The starting design was an 87-residue minibinder of three helices, with no settled position on its target, the DNA-binding protein HU from Mesomycoplasma. Structures and the effects of mutations alike were inferred from a model's predictions, not measured.

Target sequence: MTKKELILEIATKTNQTQKNVEEFLESFIKIVTKKISNDEKINISGFGMFVSIRKKARETTYWKTKEVFQVPEQRVPKFKPSKTLKEAVALKNNN

Starting binder sequence: MSEEEEDRLLRVLAATFRAIRLALAEAMFPGGPRARRLYRRLARRGKAEVEEVAEEVAEGGESGTVASFVSTSRSMFRNVLKDDEDQ

Predicted complex (target, then binder):
């Protein structure tokens, strides 16, 4: 599912224009990105939490040549689903 | 945008997810009448939160951005809560 397809589904289900839904989604994305980039956490009740986490610096080996590389500490975005969301997914029988 | 305006916008966006969740409930959580009743109750609380933000915007002279999202959110809640009372 692409962003465009998601916008259409939400617009249809809420009887909104695609333009209004797109503006909503884009604004949401911008704010969440800004906040988690500043080490803030965004919790959406019943859905989940958006955060940034730091992965520790480590060494890794390039499998092809066995050369050792230093991987610096990196910040990565993460989504932590709420219990409600996890339960909703689990109810859809895995056929 | 000021930090205060950003917080109000986030309140509106987060509350509006309750309307979207109710609209998608049949596909996501077909837990029967009890679950549907819970989602409707949560959606009404989300609508109340959006109306509270709308009053703050009217009193505080906020930017048109928050007001635009309030308008969109109100429309979403109207569609998902179809209980014969429109705003």
């Amino acid at each position: 599912m692409t962003k465009k397809e998601l916008i259409l589904e939400i617009a249809t289900k809420t009887n909104q224009t695609q333009k209004n839904v797109e503006e909503f989604l884009e604004s949401f994305i911008k704010i969440v990105t800004k906040k988690i980039s500043n080490d803030e956490k965004i919790n959406i009740s019943g859905f989940g939490m958006f955060v940034s986490i730091r992965k520790k610096a480590r060494e890794t080996t390039y499998w092809k040549t066995k050369e050792v590389f230093q991987v610096p500490e990196q910040r990565v975005p993460k989504f932590k689903p709420s219990k409600t969301l996890k339960e909703a997914v689990a109810l859809k029988n895995n056929n | 945008m000021s930090e205060e305006e950003e917080d109000r916008l986030l309140r509106v966006l987060a509350a509006t997810f309750r309307a979207i969740r109710l609209a998608l409930a049949e596909a996501m959580f077909p837990g029967g009448p009890r679950a549907r009743r819970l989602y409707r109750r949560l959606a009404r609380r989300g609508k109340a939160e959006v109306e509270e933000v709308a009053e703050e915007v009217a009193e505080g002279g906020e930017s048109g951005t928050v007001a635009s999202f309030v308008s969109t959110s109100r429309s979403m809640f109207r569609n998902v809560l179809k209980d014969d009372e429109d705003q």

Each trial mutated the parent sequence, meaning the best design up to that point. For L13M and I20S, the first trial, the model expected binding to fall. Both lay in the binder's first helix, where one made a hydrophobic side chain more flexible and the other made one small and polar. Neither design docked reliably, so contacts could not explain the result, and the parent sequence stayed.

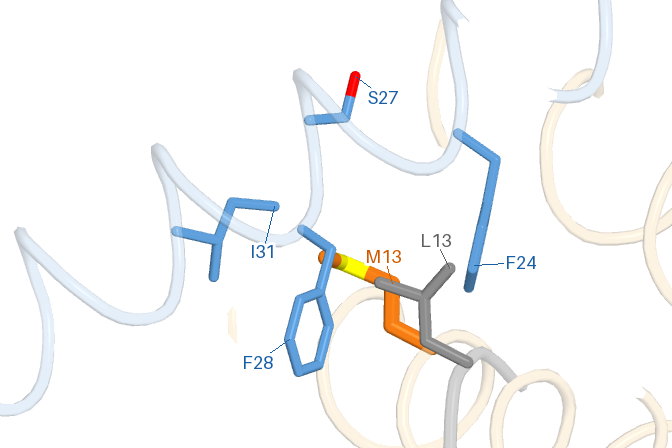
L13M near target Phe24, Ser27, Phe28 and Ile31, with the old side chain gray, the new one orange and target residues blue. The close-ups each come from a single predicted structure, whose polar contacts are dashed; a bond that most other predictions lack is treated as absent in the text.

The variant carrying L42H and F69H showed a predicted gain in affinity and became the parent sequence. The binder now took a defined position, with His69 of its third helix lying against target Phe24 and Ser27 and hydrogen-bonding to the serine, which a phenylalanine ring cannot readily do. His42, in the second helix, made no consistent contact, although its contribution could not be separated.

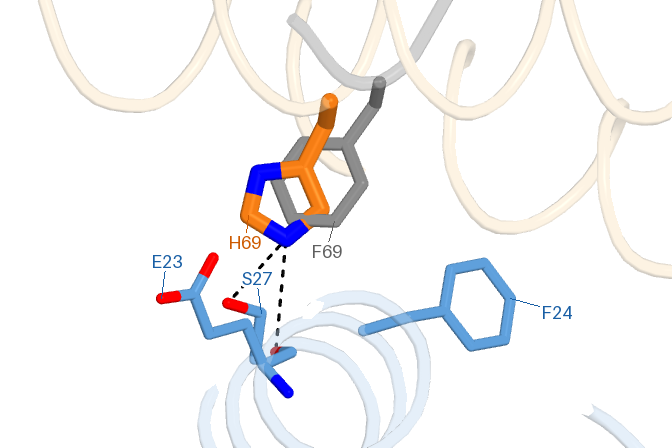
F69H beside target Glu23, Phe24 and Ser27.

Once E6L and Y39T were introduced, the design became a much weaker binder in prediction and was discarded. Binder Glu6, in the first helix, had formed a salt bridge with target Lys34, while Tyr39, in the second, had grazed target Thr84. The variant had no reliable placement, perhaps partly because leucine cannot pair with a charge.

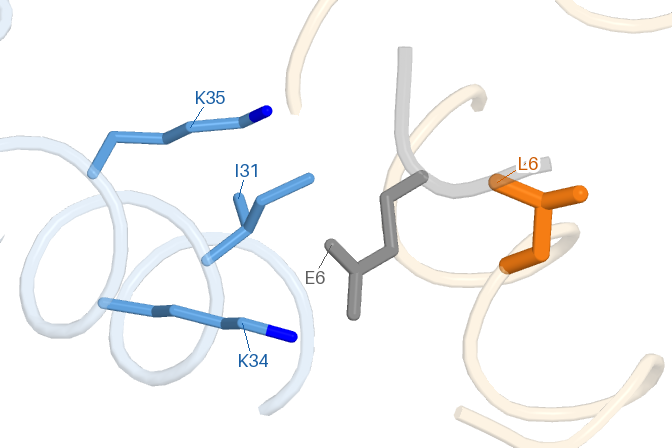
E6L, overlaid on the earlier pose, with target Ile31, Lys34 and Lys35.

The computed effect of T16L and F17W, judged against the parent sequence, was a large reduction in binding. In the first helix, Thr16 had rested on target Phe24, and Phe17 on target Ile44 and Phe47. Both replacements were bulkier and may have overfilled this hydrophobic surface. Docking became uncertain, and neither was kept.

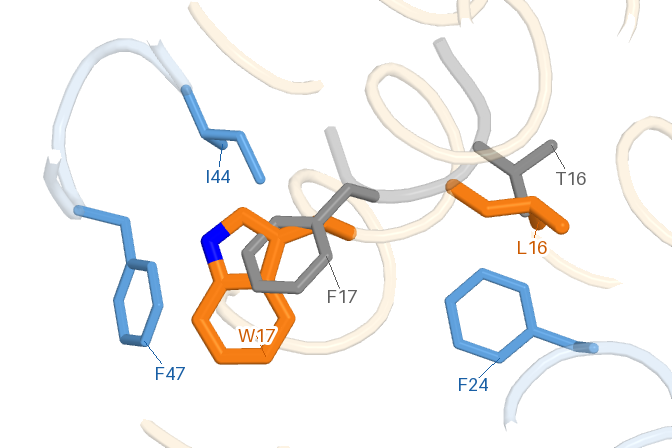
T16L and F17W with target Phe24, Ile44 and Phe47.

For R21L and L24K, the model expected binding to fall, and the pair was dropped. Binder Arg21 had hydrogen-bonded to the backbone of target Ser45, and binder Leu24 had leaned on target Lys13. Losing that bond or setting one lysine beside another could account for the variant's failure to settle.

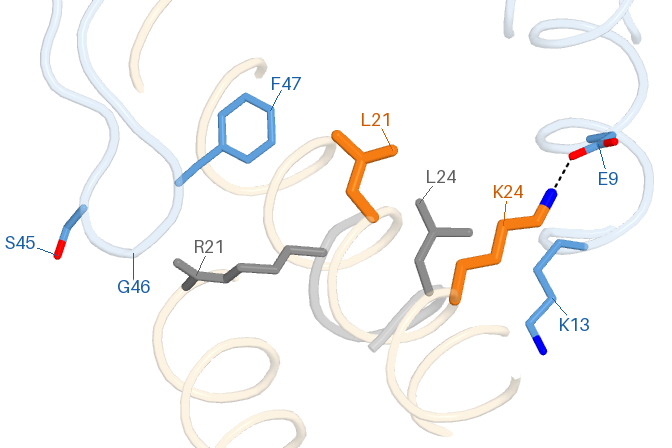
R21L and L24K with target Glu9, Lys13, Ser45, Gly46 and Phe47.

The variant with A23I and L24P showed a predicted loss of affinity and was set aside. Both original residues had touched target Lys13 from the first helix, and no clear binding position survived their replacement. Proline lacks the amide hydrogen that a helix uses, making it a plausible cause, though the larger isoleucine may also have interfered.

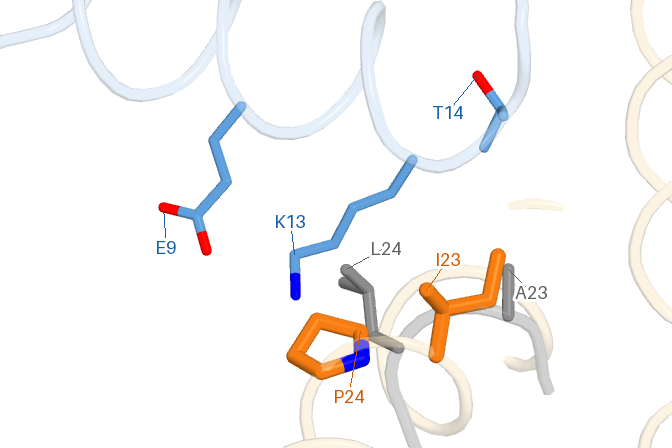
A23I and L24P near target Glu9, Lys13 and Thr14.

With Y39M and M76Q introduced, the design was predicted to bind far more weakly and was not retained. Binder Tyr39 had only brushed target Thr84, whereas Met76, in the third helix, had nestled against target Thr14 and Gln16. A polar amide may have served poorly there, but the variant docked too uncertainly to show this.

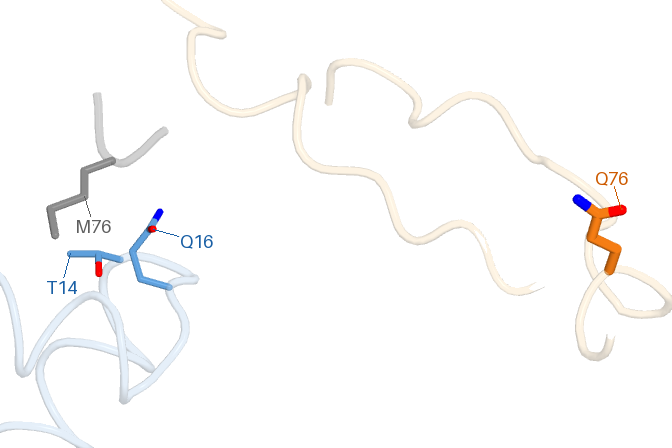
M76Q, overlaid on the earlier pose, with target Thr14 and Gln16.

The modelled effect of A23E and A27V was a reduction in binding, leaving the parent sequence unchanged. Binder Ala23 had contacted target Lys13, which Ala27, in the following loop, only just reached. Glutamate might have paired with that lysine, but no dependable arrangement emerged, possibly because position 23 had little room.

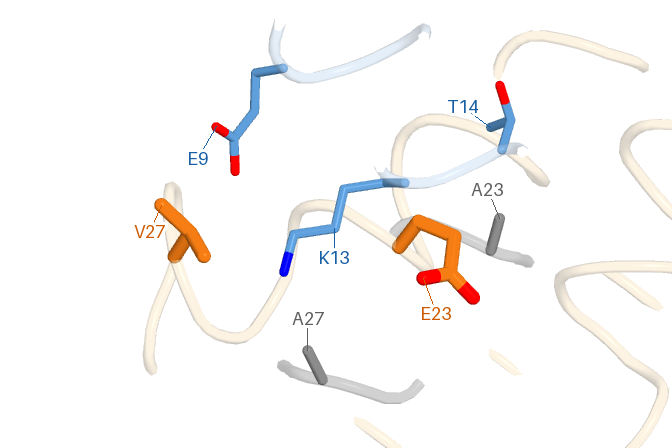
A23E and A27V near target Glu9, Lys13 and Thr14.

For L13H and F17L, the model expected binding to rise, and both were carried forward. His13 kept the leucine's contacts with target Phe24, Ser27 and Phe28 and added a hydrogen bond to Ser27, suggesting that a polar ring suited a hydroxyl flanked by aromatics. Leu17 retained target Ile44 but exchanged Phe47 for Phe24 and Phe28. Binder His69 meanwhile left target Phe24 and Ser27 for Glu23, and binder Glu3 approached the like charge of target Glu40.

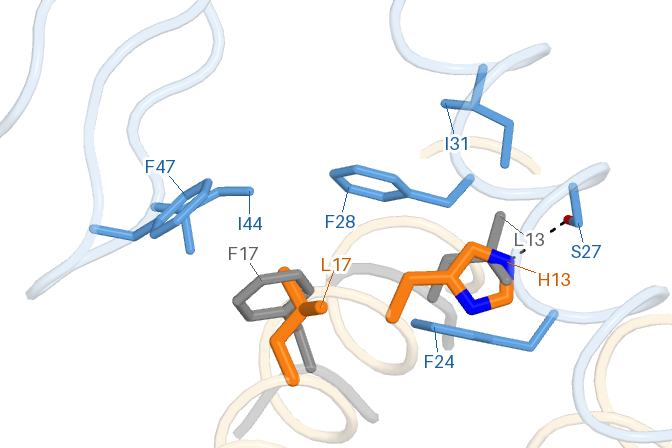
L13H and F17L among target Phe24, Ser27, Phe28, Ile31, Ile44 and Phe47.

The R18Q and A27D variant brought a predicted affinity gain and replaced the parent sequence. Arg18 had scarcely met target Ser45, whereas Gln18 hydrogen-bonded to its backbone. Asp27 turned a simple contact with target Lys13 into a salt bridge, despite the nearby negative charge of target Glu9. Either new polar interaction could have supplied the benefit.

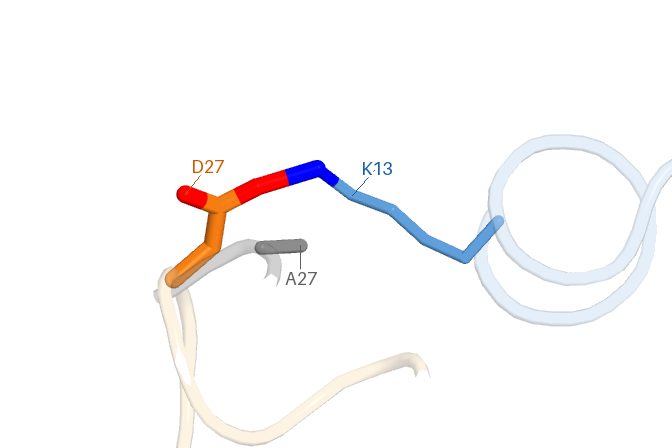
A27D beside target Lys13, with the old binder overlaid on the new pose.

Once R21M and N79Q were introduced, the design became a tighter binder in the model, and both were kept. Met21 gave up the arginine's hydrogen bond, by then to the backbone of target Gly46, to lie against target Phe47, a natural partner for a flexible thioether. In the third helix, the longer Gln79 reached target Asn15 as well as Thr14. Binder Ala14 also met target Ile44, binder Leu17 shifted from target Phe24 and Phe28 to Phe47, and binder Tyr39 took up a hydrogen bond to the Gly46 backbone.

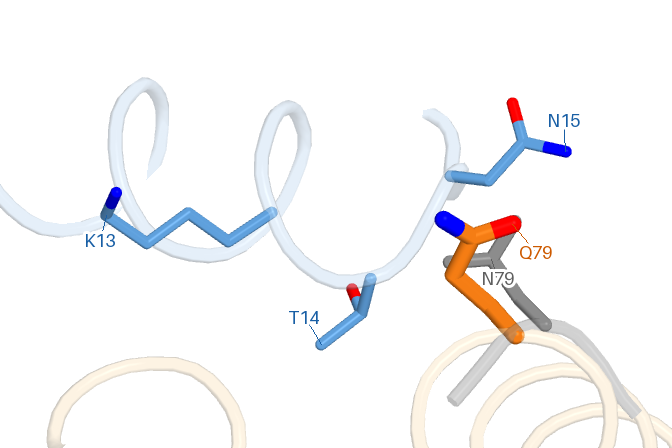
N79Q with target Lys13, Thr14 and Asn15.

Judged against this parent sequence, the predicted effect of A23W and Q79E was a large reduction in binding, and they were rejected. Tryptophan put a large ring where alanine had met target Lys13, and glutamate put a charge where glutamine had met target Thr14 and Asn15. Either might explain why the binder no longer found a definite site.

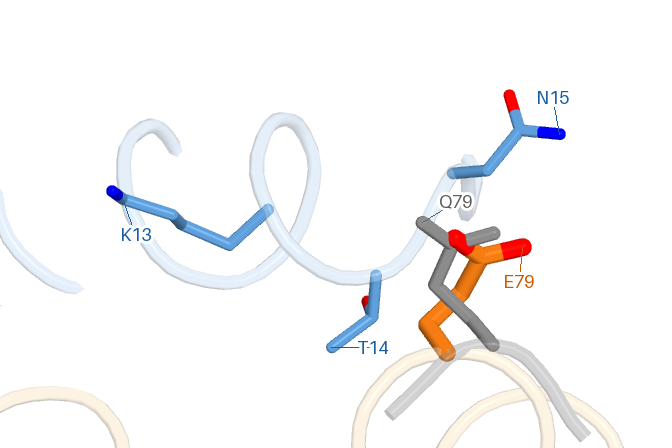
Q79E with target Lys13, Thr14 and Asn15.

For D7A and A35R, the model expected binding to fall sharply, so the parent sequence stood. Binder Asp7 had formed a salt bridge with target Lys35, and Ala35, in the second helix, had sat against target Ala88. The variant's placement was unresolved, perhaps through the lost charge pair or crowding by arginine.

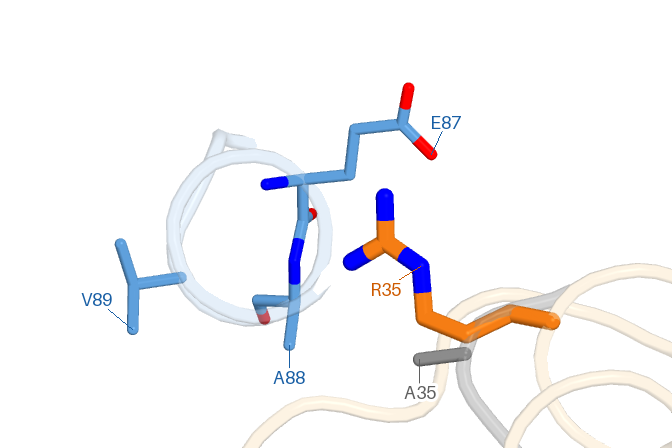
A35R, overlaid on the earlier pose, with target Glu87, Ala88 and Val89.

The variant with Y39L and Q79H came out about level in predicted affinity and was not adopted. Leu39 still touched target Thr84 but lost the tyrosine's packing and hydrogen bond at target Gly46. His79 kept target Thr14 and Asn15 and bonded to the backbone of target Lys13. Binder Ala35 also reached target Glu87, while binder Arg34 neared the like charge of target Lys83. Gains and losses may have cancelled.

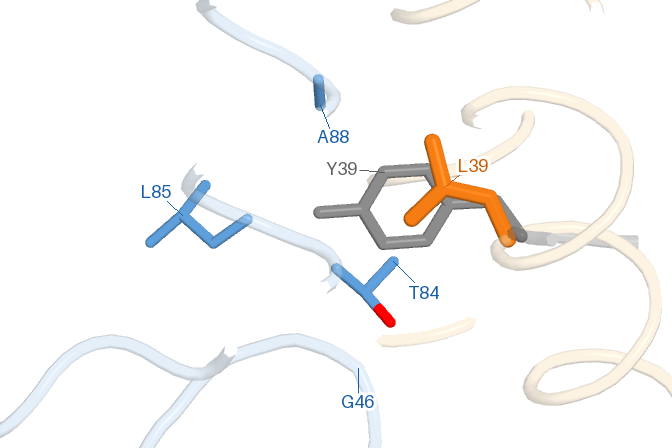
Y39L with target Gly46, Thr84, Leu85 and Ala88.

After L10I and F29V, the design was predicted to bind neither more tightly nor more weakly, and the parent sequence remained. Ile10 preserved contact with target Ile31 and Ile42 and added Lys35. In the loop, Val29 lost the phenylalanine's contact with target Ala88 and merely skimmed target Asn93. Binder Glu6 gained contacts with target Ile31 and Lys35, while binder Asp7 lost its salt bridge.

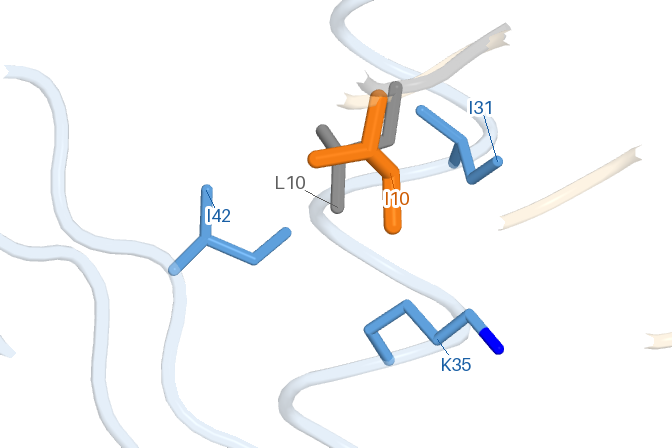
L10I with target Ile31, Lys35 and Ile42.

The computed effect of A14N and A23E was a large reduction in binding, and both were discarded. Asn14 stayed on target Ile44 and added a hydrogen bond to the backbone of target Asn43, while Glu23 touched target Lys13 without forming a salt bridge. These contacts did not explain the loss, though confining polar groups in spaces suited to alanine may have been costly.

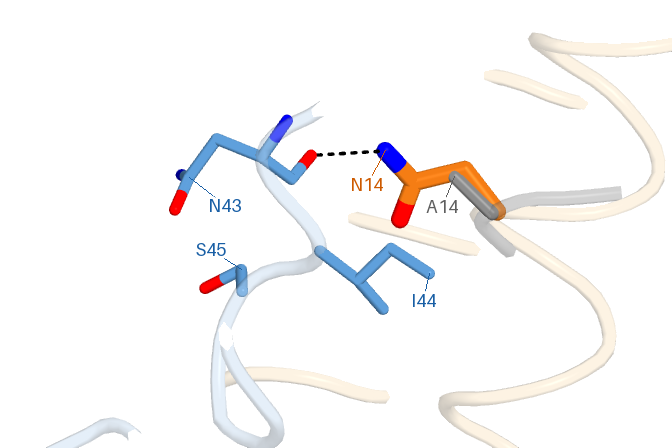
A14N beside target Asn43, Ile44 and Ser45.

For L17M and Y39L, the model expected binding to fall steeply, and neither was kept. Met17 held target Ile44 and Phe47 and added Phe28, but Leu39 lost the tyrosine's hold on target Gly46 and Thr84. Since Y39L had been tolerated alongside Q79H, either methionine fitted poorly or the histidine had compensated for the missing tyrosine.

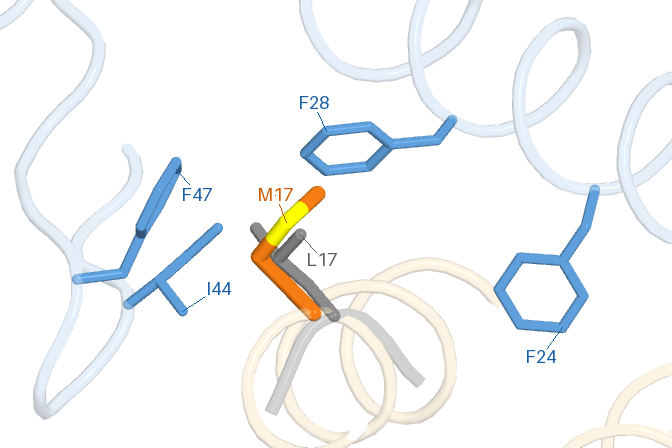
L17M among target Phe24, Phe28, Ile44 and Phe47.

The R34K and V80I variant showed roughly unchanged predicted affinity and did not displace the parent sequence. Lys34, in the binder's second helix, lost the arginine's salt bridge with target Glu87, which suggested that this pair was dispensable. In the third helix, Val80 had glanced off target Lys13 and Thr14, and Ile80 remained peripheral, just reaching Lys13.

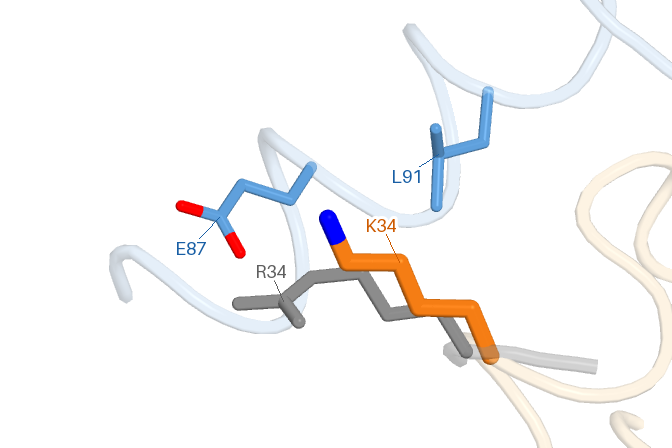
R34K with target Glu87 and Leu91.

The best design overall came from the eleventh trial and carried L13H, F17L, R18Q, R21M, A27D, L42H, F69H and N79Q. It was predicted to bind far better than the start, through a well-defined interface in which binder His42 now touched target Ser45, Gly46 and Thr84 and hydrogen-bonded to the threonine.

Final binder sequence: MSEEEEDRLLRVHAATLQAIMLALAEDMFPGGPRARRLYRRHARRGKAEVEEVAEEVAEGGESGTVASHVSTSRSMFRQVLKDDEDQ

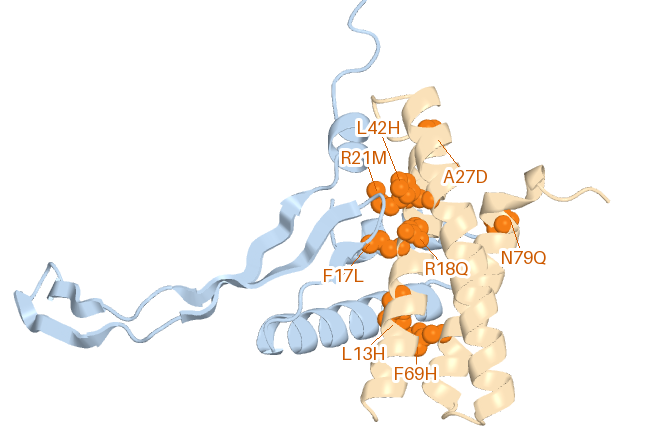
The final complex, with the target pale blue, the binder pale orange and side chains that differ from the start as orange spheres.

The predictions favored a binder whose first helix covered the target's hydrophobic surface of Phe24, Phe28, Ile31, Ile42, Ile44 and Phe47. That helix did best with medium-sized nonpolar residues at 10, 17, 20 and 21, alanine at 14 and 23, histidine at 13 for target Ser27, and glutamine at 18 for the backbone of target Ser45. Around it, acidic binder residues at 6, 7 and 27 met target Lys34, Lys35 and Lys13. Binder Tyr39 and His42 supplied hydrogen-bonding rings at target Gly46 and Thr84, while the uncharged Met76 and Gln79 covered the region around target Thr14.

The predictions disfavored variants with added bulk at binder positions 14, 16, 17, 23 or 35, proline or lysine at 24, or the acid removed from 6 or 7. Because mutations always came in pairs, these individual preferences remained inferences. The most often repeated was at position 23, where every variant that replaced alanine was predicted to bind more weakly.